# Recognition of a VOC domain protein by a helical minibinder

The target was a VOC (vicinal oxygen chelate) domain-containing protein from Bacillota, possibly represented here by a single domain. Its binding site spanned several β-strands, the adjoining loops and a short helical segment, offering both aromatic side chains and polar groups.

Target sequence: MINSFSCTNIFSKNTSLLLDFYHEKLEIPILNVIVDDLDGVNLGFIDNAPTICVWDANKWGAPVCGTTSFVFMCDNLDKTCDELRKKGLSFEPPVKFEWGTYELRLKDPDGNEVVVVEVQGN

Starting binder, 78 residues: MTEAERRSLRRQAEQLAFALGIKEENRGENNPELNRRAREAKAEARRFIEELDEIGLEEAERRLRKIKRMAKKVADLN

Here is the predicted structure of the unmutated complex.
């Protein structure tokens, strides 16, 4: 029976842009690199948790998969937005939804949705 | 070696074996050198995964680096 979640794979034709977005701009750590600086890059915060693994689609001959939506958390979304803008990202202001979450929504360079949600109750 | 370290090394080997399989599937037709190298790298990864509970961290890291080099040679083929 299924017993764990290992990783999500992104096969990208633009790995340098994708890694700039997730690692340099969003500051998601690189946990390890499997092949080289732009290929087989595991992104995440904790070694024992699932990762996002970025692969160079051109090198492995993989078709680019369909789009998905990634959800990340932060402690202070207004401050996070200020920092992302200083790094050159442009996006619509975050929204407080009627169900209670405060969320930023943007797109990565490959068109995947990225959501940043402010942690509640802290 | 801690369990967290073992799981990370196992995941990396599994990720390499997966990528090698993708390359074979998409670029292996009429390419015997690619197929041979990919099969060799996958076999090394499989042996590593099977033996990982029996080896120490330094040995595991050395073997994984070898598998990574083998996989990079396959990735660099057309």
């Amino acid at each position: 029976m299924i017993n764990s979640f290992s990783c999500t794979n992104i096969f990208s034709k633009n790995t340098s842009l994708l890694l700039d977005f997730y690692h340099e701009k969003l500051e998601i750590p690189i946990l390890n690199v499997i092949v080289d600086d732009l290929d087989g890059v595991n992104l995440g915060f904790i070694d024992n948790a699932p990762t996002i693994c970025v692969w160079d689609a051109n090198k492995w001959g993989a078709p680019v998969c369909g789009t998905t939506s990634f959800v990340f958390m932060c402690d202070n979304l207004d401050k996070t937005c200020d920092e992302l803008r200083k790094k050159g990202l442009s996006f619509e202001p975050p929204v407080k939804f009627e169900w209670g979450t405060y969320e930023l929504r943007l797109k990565d360079p490959d068109g995947n949705e990225v959501v940043v949600v402010e942690v509640q109750g802290n | 070696m801690t369990e967290a370290e073992r799981r990370s090394l196992r995941r990396q080997a599994e990720q390499l074996a997966f990528a090698l399989g993708i390359k074979e599937e998409n670029r292996g037709e009429n390419n015997p050198e690619l197929n041979r190298r990919a099969r060799e790298a996958k076999a090394e990864a499989r042996r590593f995964i099977e033996e990982l509970d029996e080896i120490g961290l330094e040995e595991a890291e050395r073997r994984l680096r070898k598998i990574k080099r083998m996989a990079k040679k396959v990735a660099d083929l057309n």

The binder faced this site with helices 1 and 3. Each new design was made from the best so far, called the working design, and compared with it. All structures and binding outcomes were computational predictions, presumably reasonable, but computed rather than measured.

## The aromatic patch and the Asn48 loop

The first design carried Ala19Ile in helix 1, where the alanine had rested against target Trp55 and Trp60. The model suggested that the substitution enhanced recognition of the target, and this became the working design. Isoleucine kept both tryptophan contacts and also reached target Phe11, probably filling hydrophobic space that a methyl group had left open.

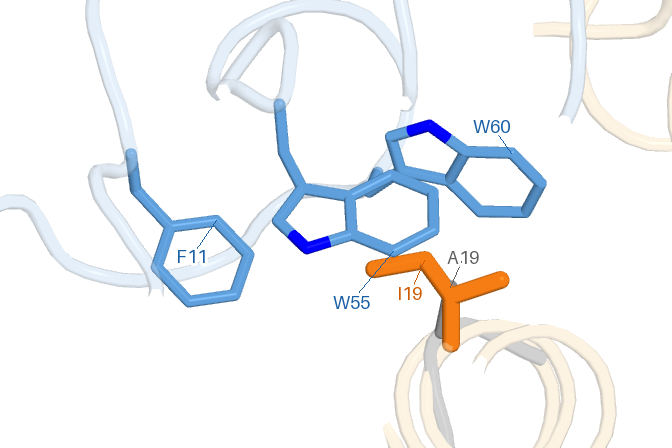
Ala19Ile, with the old side chain in gray, the new one in orange and target Phe11, Trp55 and Trp60 in blue. Only one of the repeated predictions is pictured each time, with dashes for its possible hydrogen bonds; the text goes by what most predictions agree on, which may be fewer bonds.

Ala4Ser + Arg7Phe changed two residues that lay against target Asn48. The pair was predicted to make the binder more potent and was carried forward. Both new side chains still touched Asn48, while binder Arg11 gained a hydrogen bond to the target's Ser6 backbone and a contact with Thr51. Better seating of this end of the helix may have helped, but neither substitution could be credited alone.

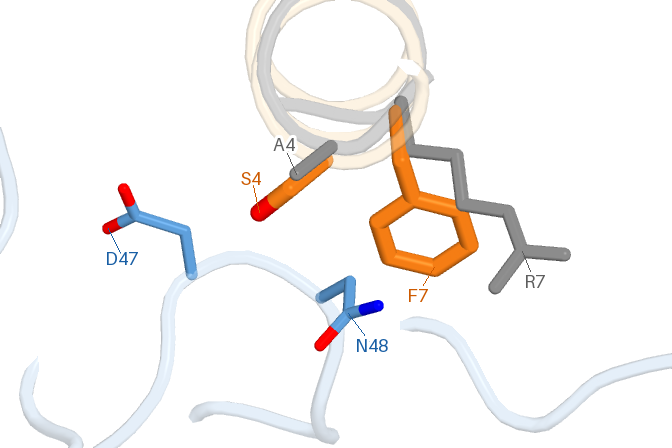
Ala4Ser + Arg7Phe beside target Asp47 and Asn48.

Ile19Leu exchanged the residue nestled among target Phe11, Trp55 and Trp60 for its isomer. Binding was expected to fall steeply. Leucine touched the same three rings, so the contacts offered no explanation. It branches one carbon farther from the backbone than isoleucine, and that shape may have fitted the patch poorly.

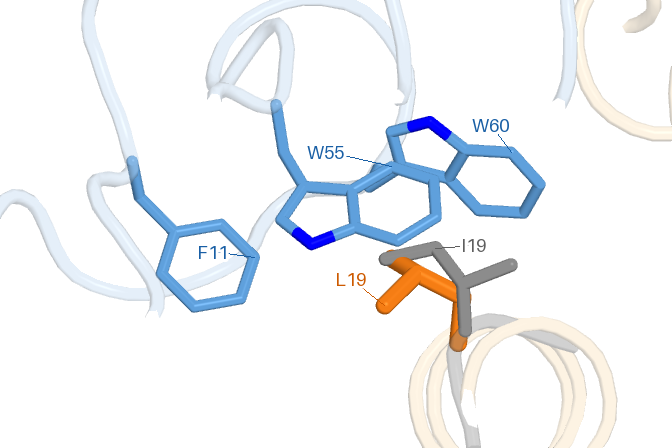
Ile19Leu among target Phe11, Trp55 and Trp60.

## The flanks of the aromatic patch

Lys72Phe, in helix 3, replaced a lysine that touched target Val35 and formed a salt bridge with Asp36. In the prediction, this binder roughly matched the working design, which was retained. Phenylalanine kept the Val35 contact and gave up the salt bridge, suggesting that the ion pair contributed little or that the ring compensated for it.

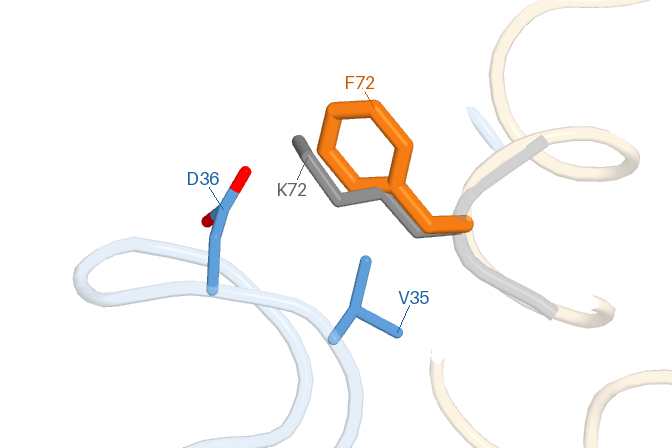
Lys72Phe beside target Val35 and Asp36.

Phe18Tyr + Arg39Asp altered a ring that lay on target Phe11 and a helix 2 arginine with no steady target contact. The model indicated that the pair severely hindered recognition. Tyrosine kept Phe11 and hydrogen-bonded to target Ser69 and Glu113, but the new aspartate sat near target Glu98. Repulsion between the acids, or a shifted pose, may have outweighed the added bonds.

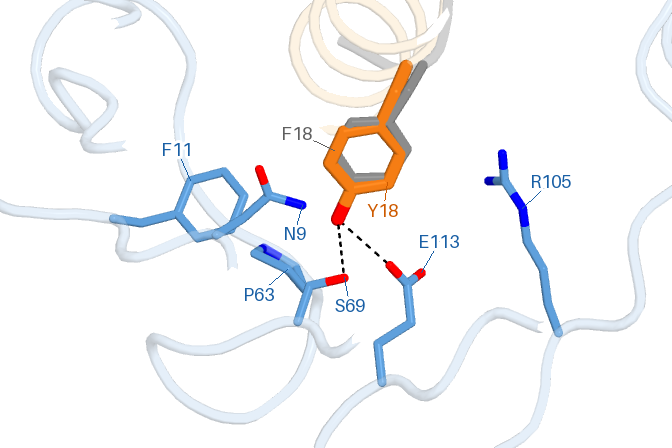
Phe18Tyr near target Phe11, Ser69 and Glu113, with the old binder laid onto the new pose.

The same ring on target Phe11 was changed again in Glu5Gln + Phe18Tyr + Glu54Arg; neither glutamate had steadily touched the target. This combination was computed to bind more potently and became the working design. Tyrosine stayed on Phe11, this time without the hydrogen bonds, and positions 5 and 54 remained out of contact. Binder Val74 gained target Trp60, while binder Asn26 lost a bond to the Gly61 backbone.

Removing two negative charges and adding a positive one may have suited the acidic target, although no substitution was isolated. Tyrosine itself was evidently tolerated, which cast suspicion on Arg39Asp in the preceding design.

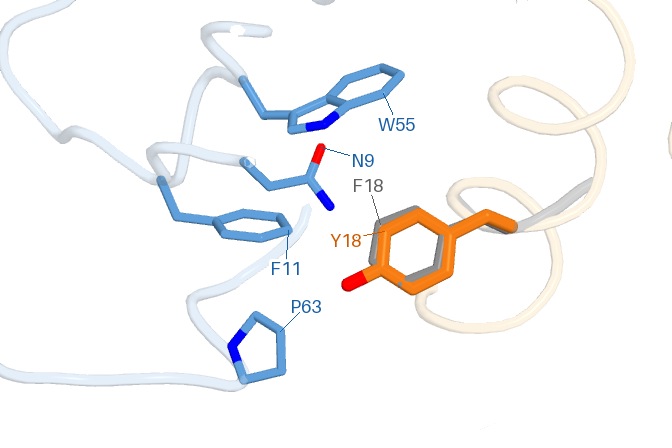
Phe18Tyr beside target Asn9, Phe11, Trp55 and Pro63.

## Around Ile34 and Trp60

Gln12Met replaced a glutamine lying across target Asn32 and Ile34. Binding was expected to decrease sharply. Methionine touched only Asn32, and the contacts of binder Ser4 with target Asn48 and binder Val74 with target Trp60 disappeared. Glutamine's amide perhaps suited this partly polar surface better, with the distant losses hinting at a small shift of the whole binder.

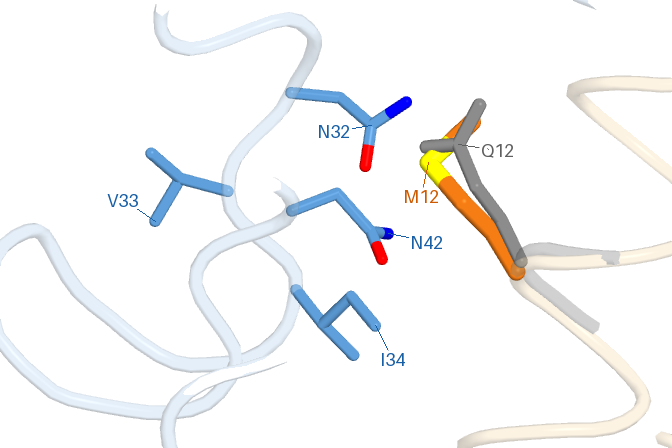
Gln12Met beside target Asn32, Val33, Ile34 and Asn42.

Ile19Leu + Lys68Phe + Asp76Ala combined three substitutions. Ile19 had occupied the aromatic patch, Lys68 had touched target Ile34 and hydrogen-bonded to the Val33 backbone, and Asp76 had no steady partner. The modelled binder fell far short of the working design. Leucine kept all three rings, but phenylalanine retained only Ile34, and binder Lys72 lost its salt bridge. Ile19Leu had been damaging alone and could have accounted for the result.

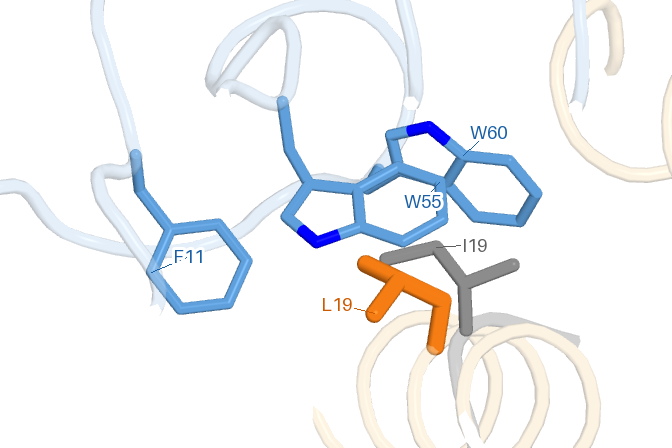
Ile19Leu against target Phe11, Trp55 and Trp60.

Leu16Ala shortened another side chain that rested on target Ile34. The model suggested that this hindered recognition. Alanine only grazed Ile34, and neighboring binder Gln15 lost target Cys7. Leucine had probably helped shield the hydrophobic Ile34 from water, a job for which alanine was too small.

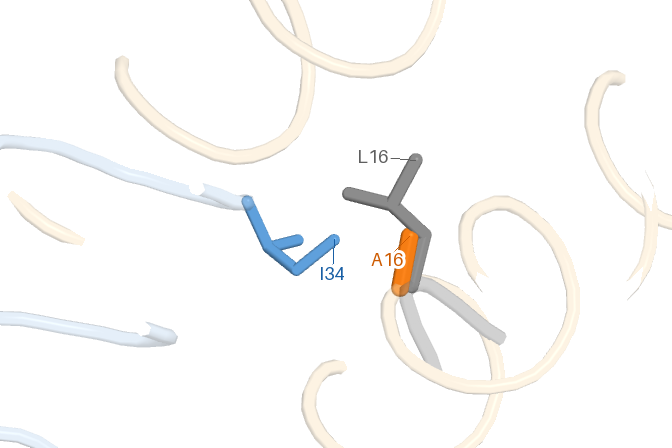
Leu16Ala opposite target Ile34.

Lys23Phe replaced a lysine that lay along target Trp60 and hydrogen-bonded to the Lys59 backbone. The binder was predicted to become less potent. Phenylalanine kept Trp60 but could not donate the bond, and binder Ile22 lost target Phe11. New backbone bonds from binder Asn26 and Arg27 apparently did not compensate. Lysine likely fitted because it offered both a hydrocarbon stem for the ring and an amine for the carbonyl.

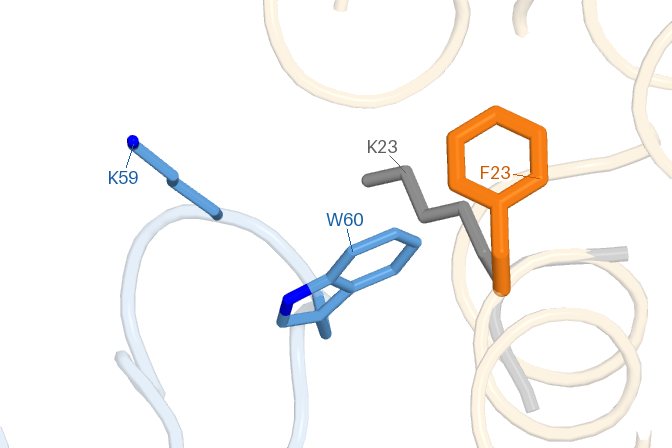
Lys23Phe beside target Lys59 and Trp60.

Ser4Gln + Leu16Trp + Ile19Leu changed residues touching, respectively, target Asn48, Ile34 and the aromatic patch. Expected binding dropped far below that of the working design. The model could not place this binder reliably, so no new contacts could be assigned. Tryptophan may have crowded Ile34, but the unfavorable leucine at position 19 was also present.

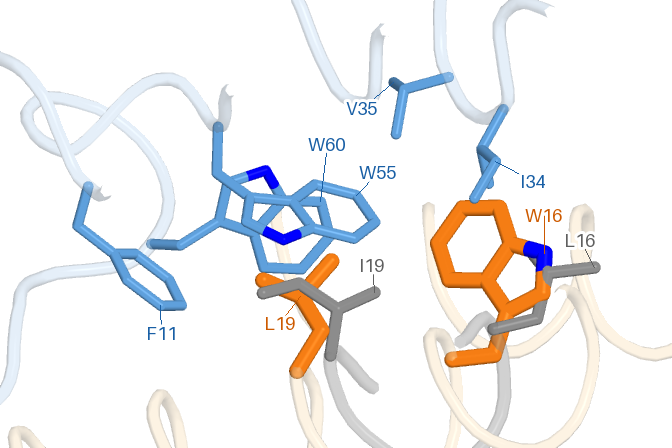
Leu16Trp + Ile19Leu with target Phe11, Ile34, Val35, Trp55 and Trp60.

## Phe11, Lys59 and their surroundings

In Ser4Gln + Ile22His, the serine had touched target Asn48, and the isoleucine had spanned target Phe11 and Pro63. The prediction placed this binder well behind the working design. Glutamine kept Asn48. Histidine kept Phe11, traded Pro63 for Trp60 and hydrogen-bonded to the target's Gly61 backbone, while binder Gln15 lost target Ile34. A polar ring may have disturbed the hydrophobic rim, although Ser4Gln could also have contributed.

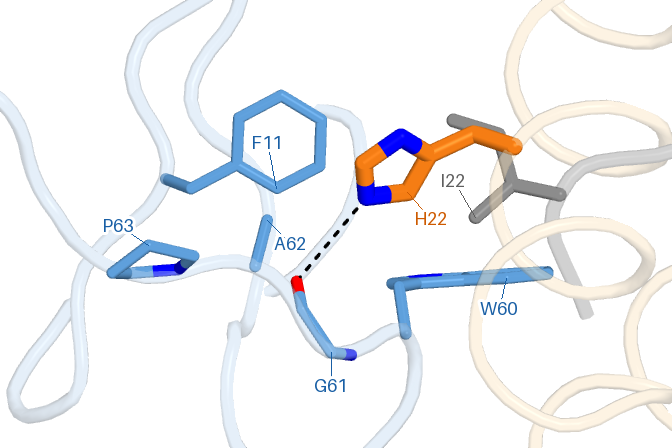
Ile22His among target Phe11, Trp60, Gly61, Ala62 and Pro63.

Tyr18Ser removed the ring that lay on target Phe11. The model suggested that recognition suffered. Serine made no steady target contact, and binder Val74 and Asn78 let go of target Trp60 and Lys59. Since serine also carries a hydroxyl, the loss pointed to the aromatic ring as the useful part of tyrosine.

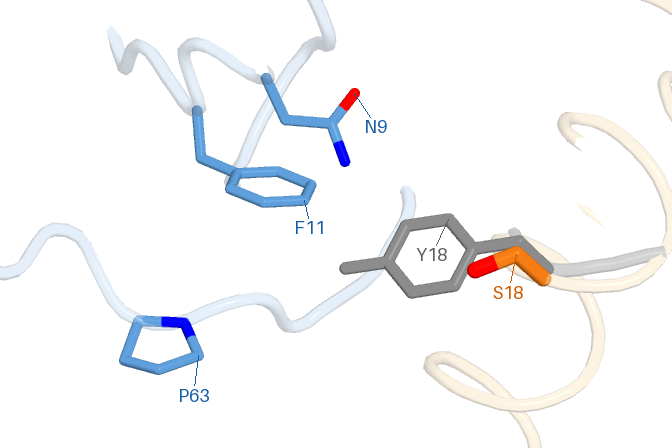
Tyr18Ser near target Asn9, Phe11 and Pro63.

Lys68Ile + Asp76Glu + Asn78Tyr altered the binder's C-terminal region. Lys68 had engaged target Val33 and Ile34, Asp76 had no steady contact, and Asn78 had hydrogen-bonded to the target's Lys59 backbone. Predicted potency was much lower. Isoleucine kept only Ile34, and neither glutamate nor tyrosine found a steady partner. Losing both backbone hydrogen bonds may have loosened helix 3, though the individual effects were not separated.

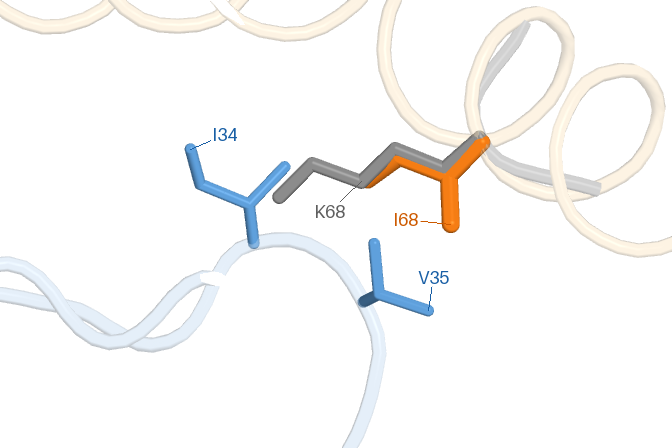
Lys68Ile beside target Ile34 and Val35, with the old binder laid onto the new pose.

## Polar and nonpolar contacts along helix 1

Arg11Glu reversed the charge of a residue that hydrogen-bonded to the backbone of target Ser6, Asp47 and Ala49 and touched Thr51. Binding was expected to decrease greatly. Glutamate made only a hydrogen bond to Ser6, and binder Ser4 and Gln15 lost target Asn48 and Cys7. Arginine's guanidinium can donate to several carbonyls at once, whereas a carboxylate cannot, so the substitution probably removed an anchor.

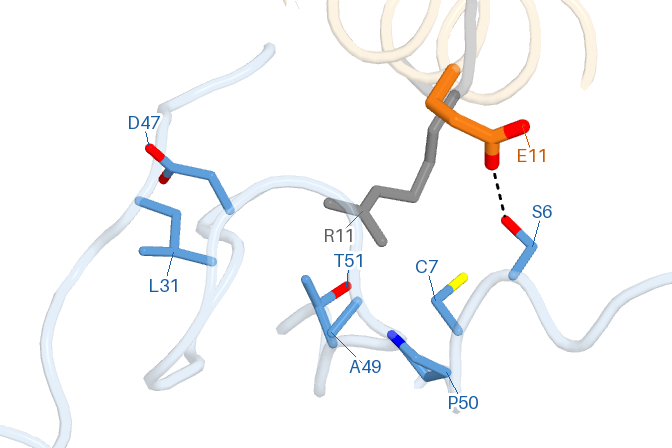
Arg11Glu near target Ser6, Asp47, Ala49 and Thr51.

Leu16Gln + Lys72Gly + Asn78Arg replaced residues that had engaged target Ile34, Asp36 and Lys59, respectively. The modelled binder badly underperformed the working design. Glutamine kept Ile34 and hydrogen-bonded to its backbone, glycine scarcely reached target Val35, and arginine found no steady partner. The salt bridge had been dispensable in Lys72Phe, so likelier causes included weaker hydrophobic packing, glycine's poor helix propensity and the lost bond to Lys59.

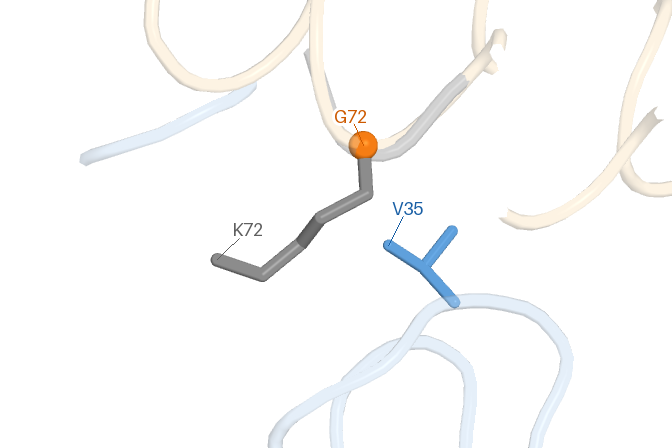
Lys72Gly near target Val35, with the old binder laid onto the new pose.

Glu14Ala + Tyr18Phe changed a glutamate without steady target contact and the tyrosine on target Phe11. The model indicated a severe loss of recognition. Alanine made no steady contact and phenylalanine stayed on Phe11, but binder Gln15, Ile22 and Val74 lost target Ile34, Phe11 and Trp60, respectively. The local contacts did not explain this. Phenylalanine had served in earlier working designs, so the missing hydroxyl could not be blamed with confidence.

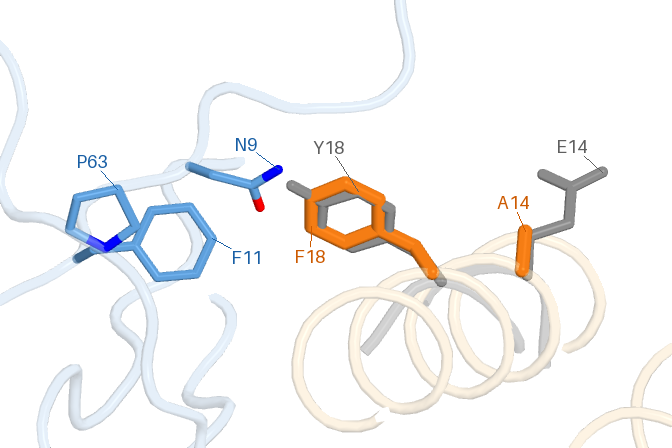
Glu14Ala + Tyr18Phe near target Asn9, Phe11 and Pro63.

Ser4Lys + Gln12Tyr + Lys23Leu replaced the serine on target Asn48, the glutamine on Asn32 and Ile34, and the lysine on Lys59 and Trp60. The binder was predicted to be far less potent. The new side chains kept the same packing partners, but the bond to the Lys59 backbone vanished, and binder Gln15 and Ile22 lost target Cys7 and Phe11. Positions 12 and 23 had each proved sensitive alone, so both may have contributed.

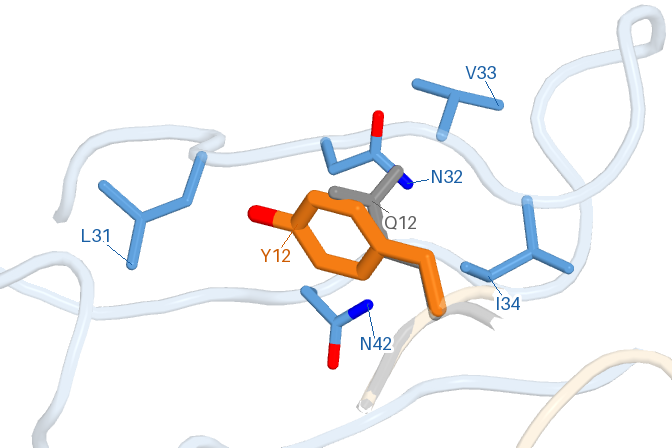
Gln12Tyr beside target Leu31, Asn32, Val33, Ile34 and Asn42.

## The interface as a whole

The best design overall carried Ala4Ser + Glu5Gln + Arg7Phe + Phe18Tyr + Ala19Ile + Glu54Arg. It was predicted to bind far better than the starting binder, with a confidently modelled interface.

Final sequence: MTESQRFSLRRQAEQLAYILGIKEENRGENNPELNRRAREAKAEARRFIEELDRIGLEEAERRLRKIKRMAKKVADLN

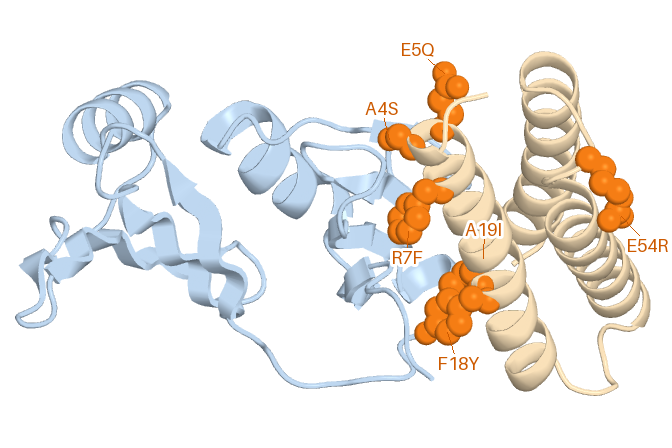
The final complex, with the target in pale blue, the binder in pale orange and side chains differing from the start as orange spheres.

The predictions favored a closely fitted hydrophobic center on helix 1. This meant isoleucine at binder position 19 against target Phe11, Trp55 and Trp60, an aromatic ring at 18 on Phe11, and leucine at 16 over Ile34. Around that center they favored Arg11 for the backbone of target Ser6, Asp47 and Ala49, Gln12 across target Asn32 and Ile34, and Lys23 for target Trp60 and the Lys59 backbone.

Less certain, because they were changed only in combinations, were the preferences for binder Ser4 and Phe7 at target Asn48, a nonpolar residue at 22, backbone hydrogen bonds from Lys68 and Asn78, and a less negative overall charge. Position 72 accepted either lysine or phenylalanine.

The predictions argued against leucine at 19, small side chains at 16 or 18, an acid at 11 and probably at 39, and nonpolar replacements at 12 or 23. For this target, they favored the right shape in the aromatic patch and intact hydrogen bonds to the surrounding backbone over simply adding hydrophobic bulk.